Target, a protein phosphatase from Planctomycetota (possibly a single domain): MAEPYNFSWVDPPLLAAMGRPLELEELDWLRKQGIQLVLTLTENPLRRDWLQEASLLGLHVPVEDMTPPTADQLQECVSAIAKAHEQNMGVAVHCYAGKGRTGTVLAGYFVHRGMSPEEAIAHVRSIRPGSVETPEQEEAIREFARSRNRSS

Starting minibinder: SHAISAAGVARRVIDWAIDFYNTIFLPFEKPENAHLILIRNLKKRFGADDPDVIELSEALSKLKDSDELEEFIEELKKL

In silico complex, binder last:
Amino acid sequence: MAEPYNFSWVDPPLLAAMGRPLELEELDWLRKQGIQLVLTLTENPLRRDWLQEASLLGLHVPVEDMTPPTADQLQECVSAIAKAHEQNMGVAVHCYAGKGRTGTVLAGYFVHRGMSPEEAIAHVRSIRPGSVETPEQEEAIREFARSRNRSS
Amino acid sequence: SHAISAAGVARRVIDWAIDFYNTIFLPFEKPENAHLILIRNLKKRFGADDPDVIELSEALSKLKDSDELEEFIEELKKL
Repeated sequence: MAEPYNFSWVDPPLLAAMGRPLELEELDWLRKQGIQLVLTLTENPLRRDWLQEASLLGLHVPVEDMTPPTADQLQECVSAIAKAHEQNMGVAVHCYAGKGRTGTVLAGYFVHRGMSPEEAIAHVRSIRPGSVETPEQEEAIREFARSRNRSS
Repeated sequence: SHAISAAGVARRVIDWAIDFYNTIFLPFEKPENAHLILIRNLKKRFGADDPDVIELSEALSKLKDSDELEEFIEELKKL
């Protein structure tokens, strides 16, 4: 059983992050860790037949490398994590290396949990060094936080 | 229909399954084997040895794809 590249728990026991899984055996490993949803941020999705064979749910939110998710994509990601957590289902978030795009979604999650955008970015970087790779990704997190304040 | 075989299952278990479907499967891609994921979580929630879990899981195991699961859930709502 192979652990995916750069795997770590971000908010145990229900939120993890990683690099892109390359083999079916990595998905089987994730299921055994309590992961039930894989959130894929790479341009190409994971193989549907691998997700089906591993009995994992998938959500594909394609984000171009080195760019931020749109506000709608970030909201979609955070809402999916929250919905899975409501049912006590573990979620793993990944892009290619598990740093920039993944770190942006993770920071959005912590903003959703009540952190300021600055606190969320710092928190994610402390857990996963190198996370949130571009100023545009940082700004997307700030904009997400502002949009939530207008909604409350 | 497949859902009629579950008519004797306790209402609380049926209501939980409907809520799980609406919370988890509606916002995500519906894999063809989604009914197996529902069975796994049903057993986790109530225990694999619960008679209502066994009965509902048996009915769910007969489904072939996500379209049949959707029909099954709609039929459960009518029970």

The site centred on the target's strand residues L37, L57, G58 and L59. Binder I24, F25, F28, P31 and I37 covered this nonpolar patch. Around it, binder helix 2 rested against target K83, Q87 and M89, the following loop reached target R48 and Q52, and helix 3 hydrogen-bonded to target Q36, S55 and N88. All structures and changes in binding described here were computed, not measured.

## Trial 1: W16A/N33D

In the computational screen, W16A/N33D was predicted to weaken binding relative to the starting design. Binder W16 had only grazed target Q87, while N33 had rested on target Q52 and hydrogen-bonded to its backbone. Aspartate lacks asparagine's hydrogen-bond donor, which may have mattered, but the variant could not be placed reliably and neither swap was tested alone.

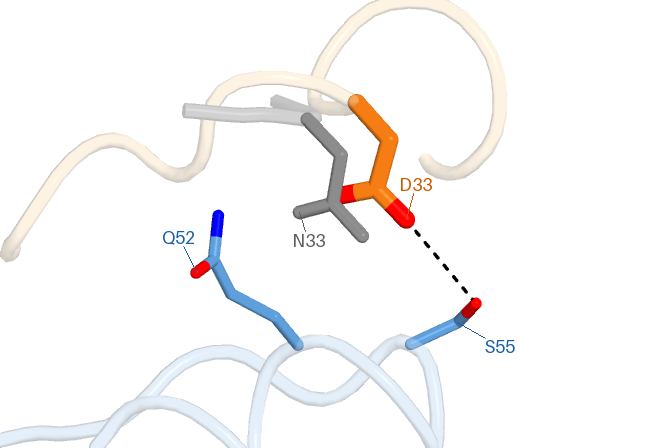
N33D beside target Q52 and S55, with the old side chain gray, the new one orange and target residues blue. Each close-up shows one of several predicted models, with close polar atoms joined by dashes; a bond that most other predictions lack is treated as absent in the text.

## Trial 2: S5G/K30M/L42A

The S5G/K30M/L42A variant was modelled to engage the target more strongly than the starting design, and was carried forward. Binder positions 5 and 42 had no lasting target contact before or after. The backbone of K30 had hydrogen-bonded to target R48, which M30 merely brushed, and binder W16 gained a hydrogen bond to target Q87. Removing a positive charge near an arginine may have helped, though the contacts offered no clear explanation.

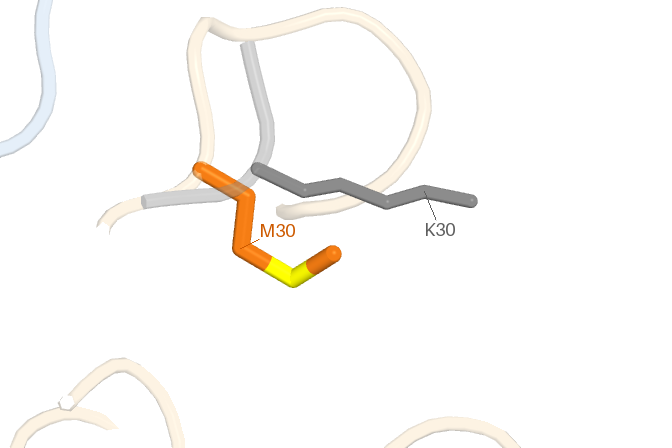
K30M, with no target residue near enough to be drawn.

## Trial 3: I24V/N33T/K44R

Predicted affinity for the I24V/N33T/K44R variant fell far below that of the best design so far. Binder I24 had nestled against target K83, Q87 and M89, while N33 and K44 had hydrogen-bonded to the target backbone at Q52 and N88, respectively. No dependable pose emerged. Although conservative, the swaps changed side-chain length and shape, on which these contacts may have depended.

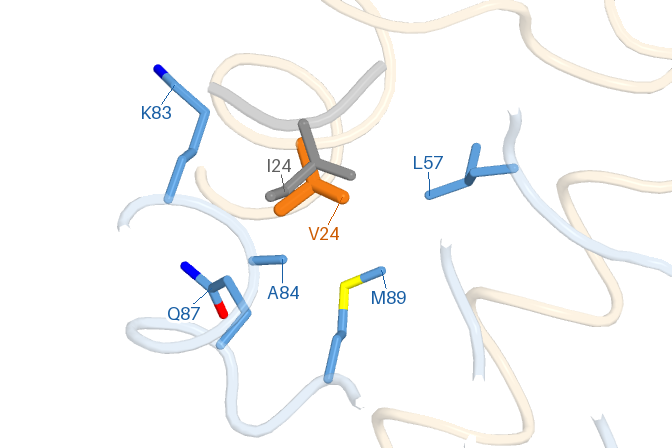
I24V among target L57, K83, A84, Q87 and M89.

## Trial 4: F20M/T23L/F28K

For predicted binding, F20M/T23L/F28K was highly detrimental. Binder F20 had covered target Q87 and M89, T23 had made only glancing contact, and F28 had sat among target L37, L57, L59 and A80. Placing a charged lysine in that hydrophobic cluster was a likely cost, although the variant's pose was uncertain and the other swaps could have contributed.

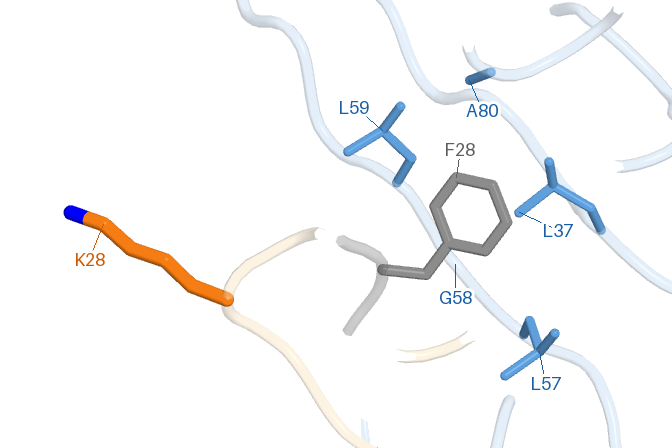
F28K, overlaid on the earlier design's pose, with target L37, L57, G58, L59 and A80.

## Trial 5: A10S/E29F

The modelled grip of the A10S/E29F variant tightened, making it the best design so far. Binder position 10 stayed out of the interface. F29 kept the backbone-to-backbone hydrogen bond that E29 had made with target G58 and added packing against target R48 and L51, so the ring probably helped by burying more surface. Binder P31 also settled onto target S55, L56 and L57, while I37 lost its packing and N33 its bond to target Q52.

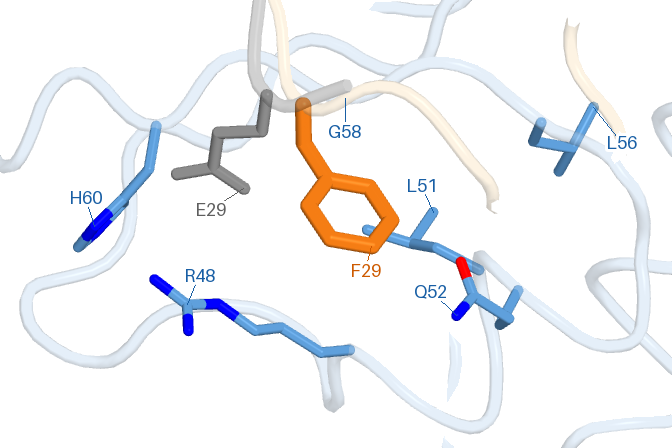
E29F with target R48, L51, Q52, L56, G58 and H60.

## Trial 6: P31Y/E32F/N33L

The set P31Y/E32F/N33L greatly underperformed the best design so far in the predictions. Binder P31 had fitted against target Q52, S55, L56 and L57, the E32 backbone had bonded to target Q52, and N33 to target S55. The variant had no trustworthy pose. Losing proline's rigidity while adding bulky side chains may have spoiled the loop's fit.

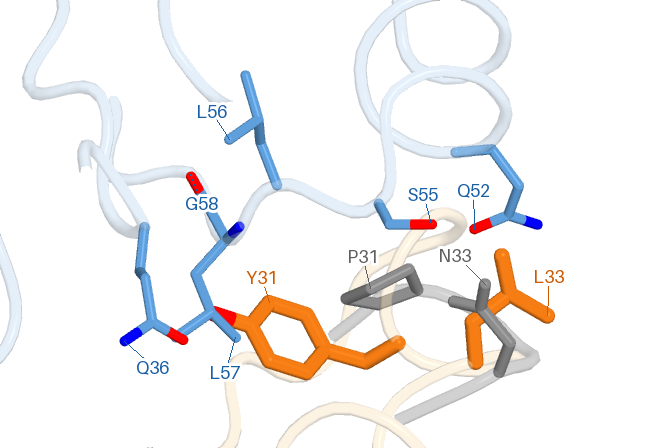
P31Y and N33L, overlaid on the earlier design's pose, with target Q36, Q52, S55, L56, L57 and G58.

## Trial 7: F29E/E70K

F29E/E70K was predicted to weaken binding. Back as glutamate, binder residue 29 lost its hold on target R48, L51 and G58, and position 70 made no stable contact in either form. Binder N33 and I37 recovered their earlier contacts, apparently too little to make up for the ring.

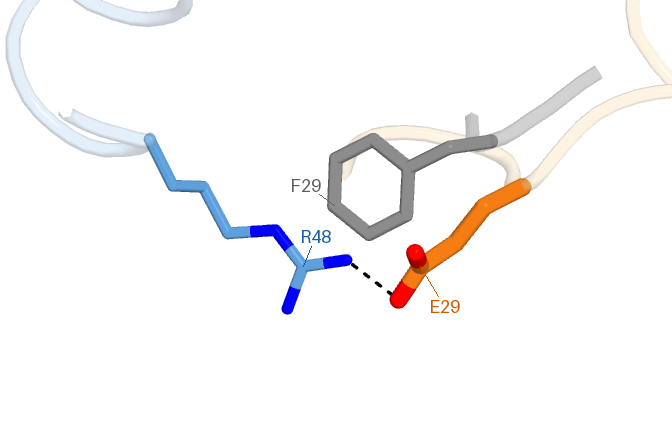
F29E near target R48, with the old binder overlaid on the new pose.

## Trial 8: F29E/E32D

The F29E/E32D variant was computed to engage the target less strongly than the best design so far. This time binder E29 kept the backbone bond to target G58 and formed a salt bridge with target R48. However, the ring's packing was gone, binder P31 lifted from target S55, L56 and L57, and D32 scarcely reached target Q52. An ion pair seemed a poor substitute for a closely seated loop.

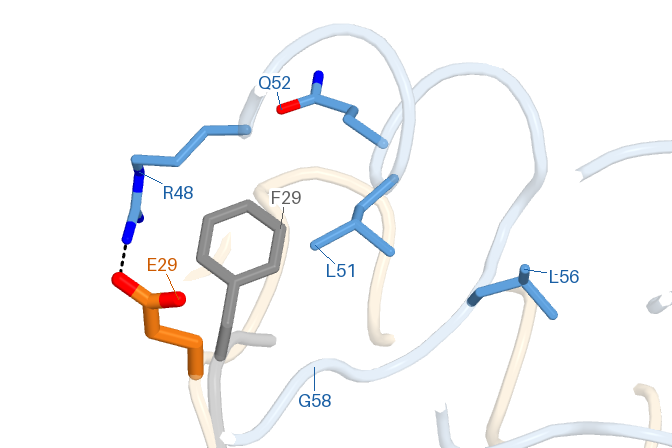
F29E with target R48, L51, Q52, L56 and G58.

## Trial 9: F20Y/F29L/M30D

Predicted affinity for the F20Y/F29L/M30D variant dropped sharply. The swaps added a hydroxyl to the ring lying on target Q87 and M89, removed the ring beside target L51, and put a charge where binder M30 had brushed target L57. Each could have disturbed nonpolar packing, but without a reliable pose the cause remained open.

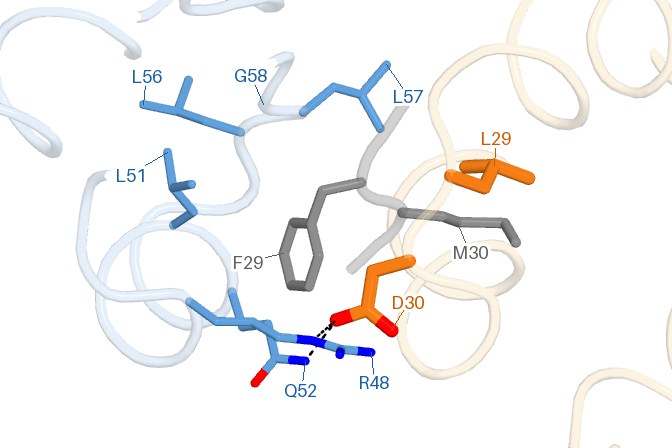
F29L and M30D with target R48, L51, Q52, L56, L57 and G58.

## Trial 10: F20Q/F29N/E32S

For modelled binding, F20Q/F29N/E32S was severely detrimental. Binder F20 and F29, both pressed against the target, became polar amides, and the side chain resting on target Q52 was shortened. No convincing complex emerged, plausibly because so much hydrophobic surface had been removed.

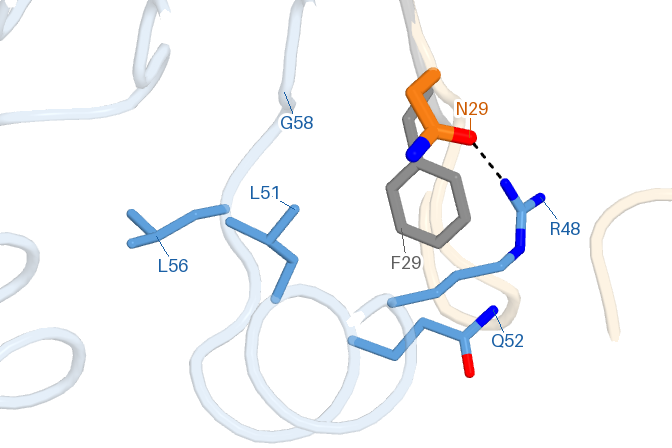
F29N with target R48, L51, Q52, L56 and G58.

## Trial 11: F25Y/E32D/I37Q

The predicted grip of the F25Y/E32D/I37Q variant loosened greatly. Binder Y25 still lay on target L57, and D32 kept the backbone bond to target Q52, though without E32's packing. Q37 bonded to the backbone of target S55, which I37 had only skimmed, while binder N41 lost its bond to target Q36. These modest changes did not explain so large a decline.

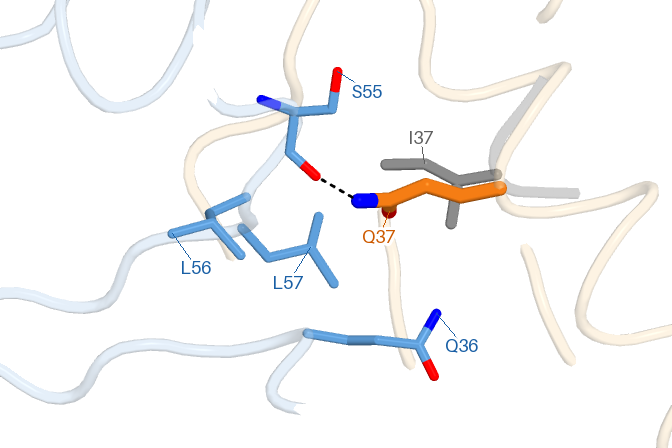
I37Q with target Q36, S55, L56 and L57.

## Trial 12: E32D/R40E

The pair E32D/R40E outperformed the best design so far in predicted binding and was retained. Binder R40 had hardly touched target Q36, whereas E40 formed a salt bridge with target R31. D32 preserved the contacts with target Q52 and added a hydrogen bond to it, although binder N41 lost its bond to target Q36. Charge complementarity with R31 was a plausible source of the gain, but neither swap was isolated.

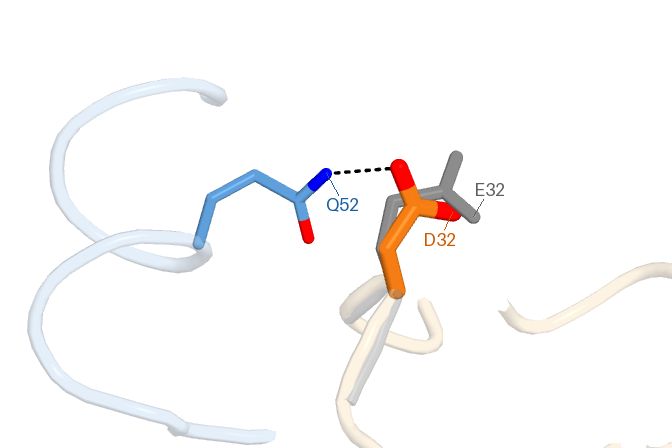
E32D beside target Q52.

## Trial 13: F25I/F29E

In the screen, F25I/F29E was predicted to weaken binding substantially. Binder I25 did not maintain F25's contact with target L57. E29 held on to target G58 but gave up R48, L51 and Q52, and binder P31 lost its packing on target S55, L56 and L57. As before, N33 and I37 regained old contacts, suggesting that residue 29 governed how the whole binder loop sat.

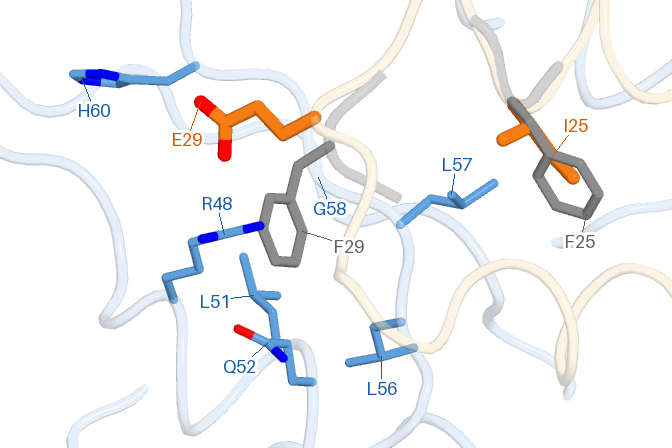
F29E and F25I with target R48, L51, Q52, L56, L57, G58 and H60.

## Trial 14: V9A/F25K/N33K

The V9A/F25K/N33K variant was modelled to engage the target more strongly than the best design so far, and replaced it. Binder position 9 remained outside the interface, K25 gave up target L57, and K33 only grazed target S55, to which N33 had bonded. The gain may have come indirectly through helix 2, where binder D19 and T23 now hydrogen-bonded to target Q87 and T23 leaned on target K83. Meanwhile, binder W16 and I24 lost contacts with Q87, and D32 lost its added bond to target Q52.

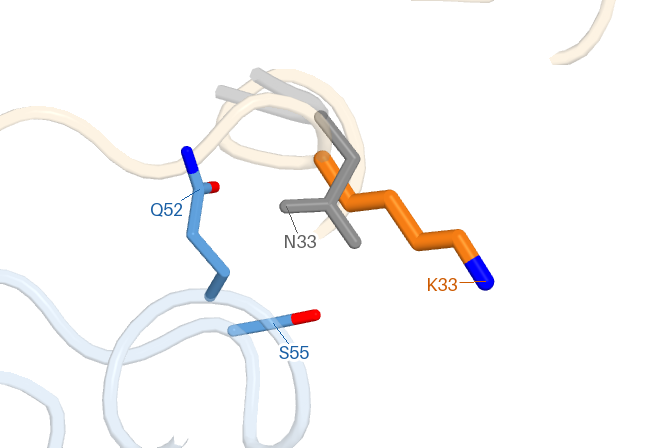
N33K beside target Q52 and S55.

## Trial 15: F29Y/K44E

Predicted affinity for the F29Y/K44E variant went down steeply. Binder Y29 kept the phenylalanine's contacts and added a hydrogen bond to target Q52. E44 lost the lysine's bond to the backbone of target N88, and binder I37 came away from target Q36. Glutamate's inability to donate that bond may have been responsible, though a cost of burying the tyrosine hydroxyl could not be excluded.

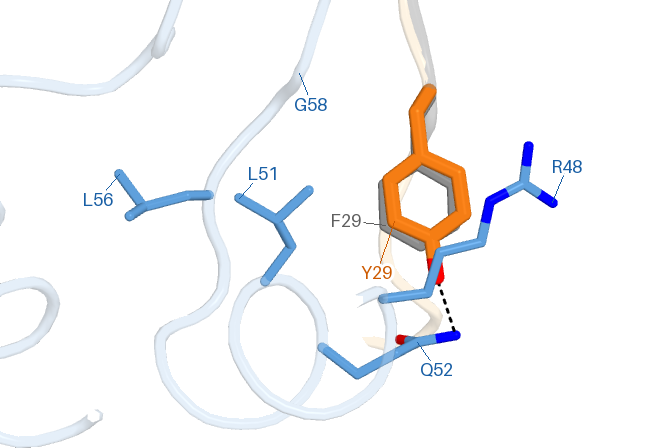
F29Y with target R48, L51, Q52, L56 and G58.

## Trial 16: F29H/D32V/I37V

For computed binding, F29H/D32V/I37V was strongly detrimental. Binder H29 retained target R48 and G58 but lost L51 and Q52, V32 lacked the backbone bond to Q52, and V37 no longer reached target L57. Binder M30 gained packing on L57, and K44 replaced N41 in bonding to target Q36. Together, the swaps seemed to leave the nonpolar patch less well covered.

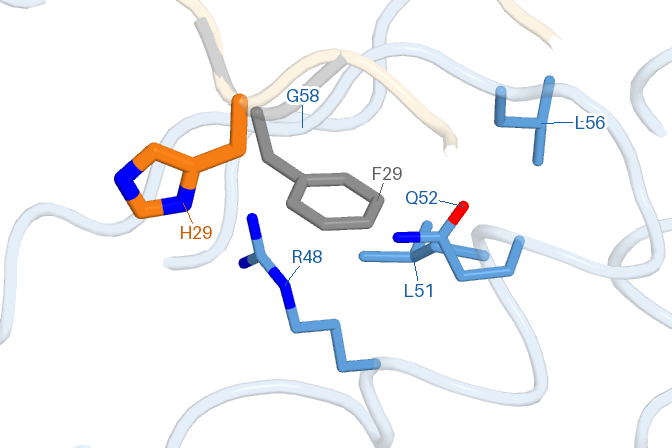
F29H with target R48, L51, Q52, L56 and G58.

## The resulting design

The best design overall came from trial 14. It carried S5G/V9A/A10S/F25K/E29F/K30M/E32D/N33K/R40E/L42A and was predicted to bind far better than the start, with a confidently modelled interface.

Final sequence: SHAIGAAGASRRVIDWAIDFYNTIKLPFFMPDKAHLILIENAKKRFGADDPDVIELSEALSKLKDSDELEEFIEELKKL

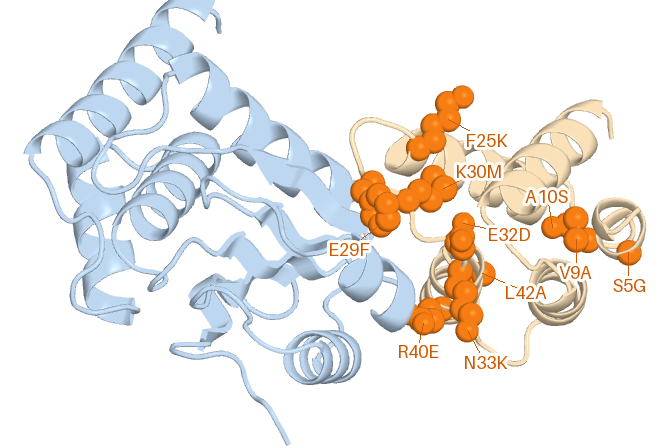
The whole final complex, with the target pale blue, the binder pale orange and side chains that differ from the start as orange spheres.

The predictions favored a hydrophobic binder loop laid along the target strand: F28 among target L37, L57, L59 and A80, F29 against target R48, L51 and Q52 with its backbone paired to G58, and P31 over target S55 to L57. Nonpolar binder F20, I24 and I37 extended this cover. At the rim, the favored design offered polar partners, with D19 and T23 for target Q87, the D32 backbone for target Q52, acidic E40 for target R31, N41 for target Q36, and K44 for the backbone of target N88. Binder positions 25 and 33 tolerated lysine.

The predictions disfavored every variant that replaced F29, even with another aromatic residue, as well as those that put a charge at binder position 28, shortened I24 or I37, or replaced F20, P31 or K44. Since these swaps always came with others, the best-supported preference was the one seen most often: phenylalanine at binder position 29.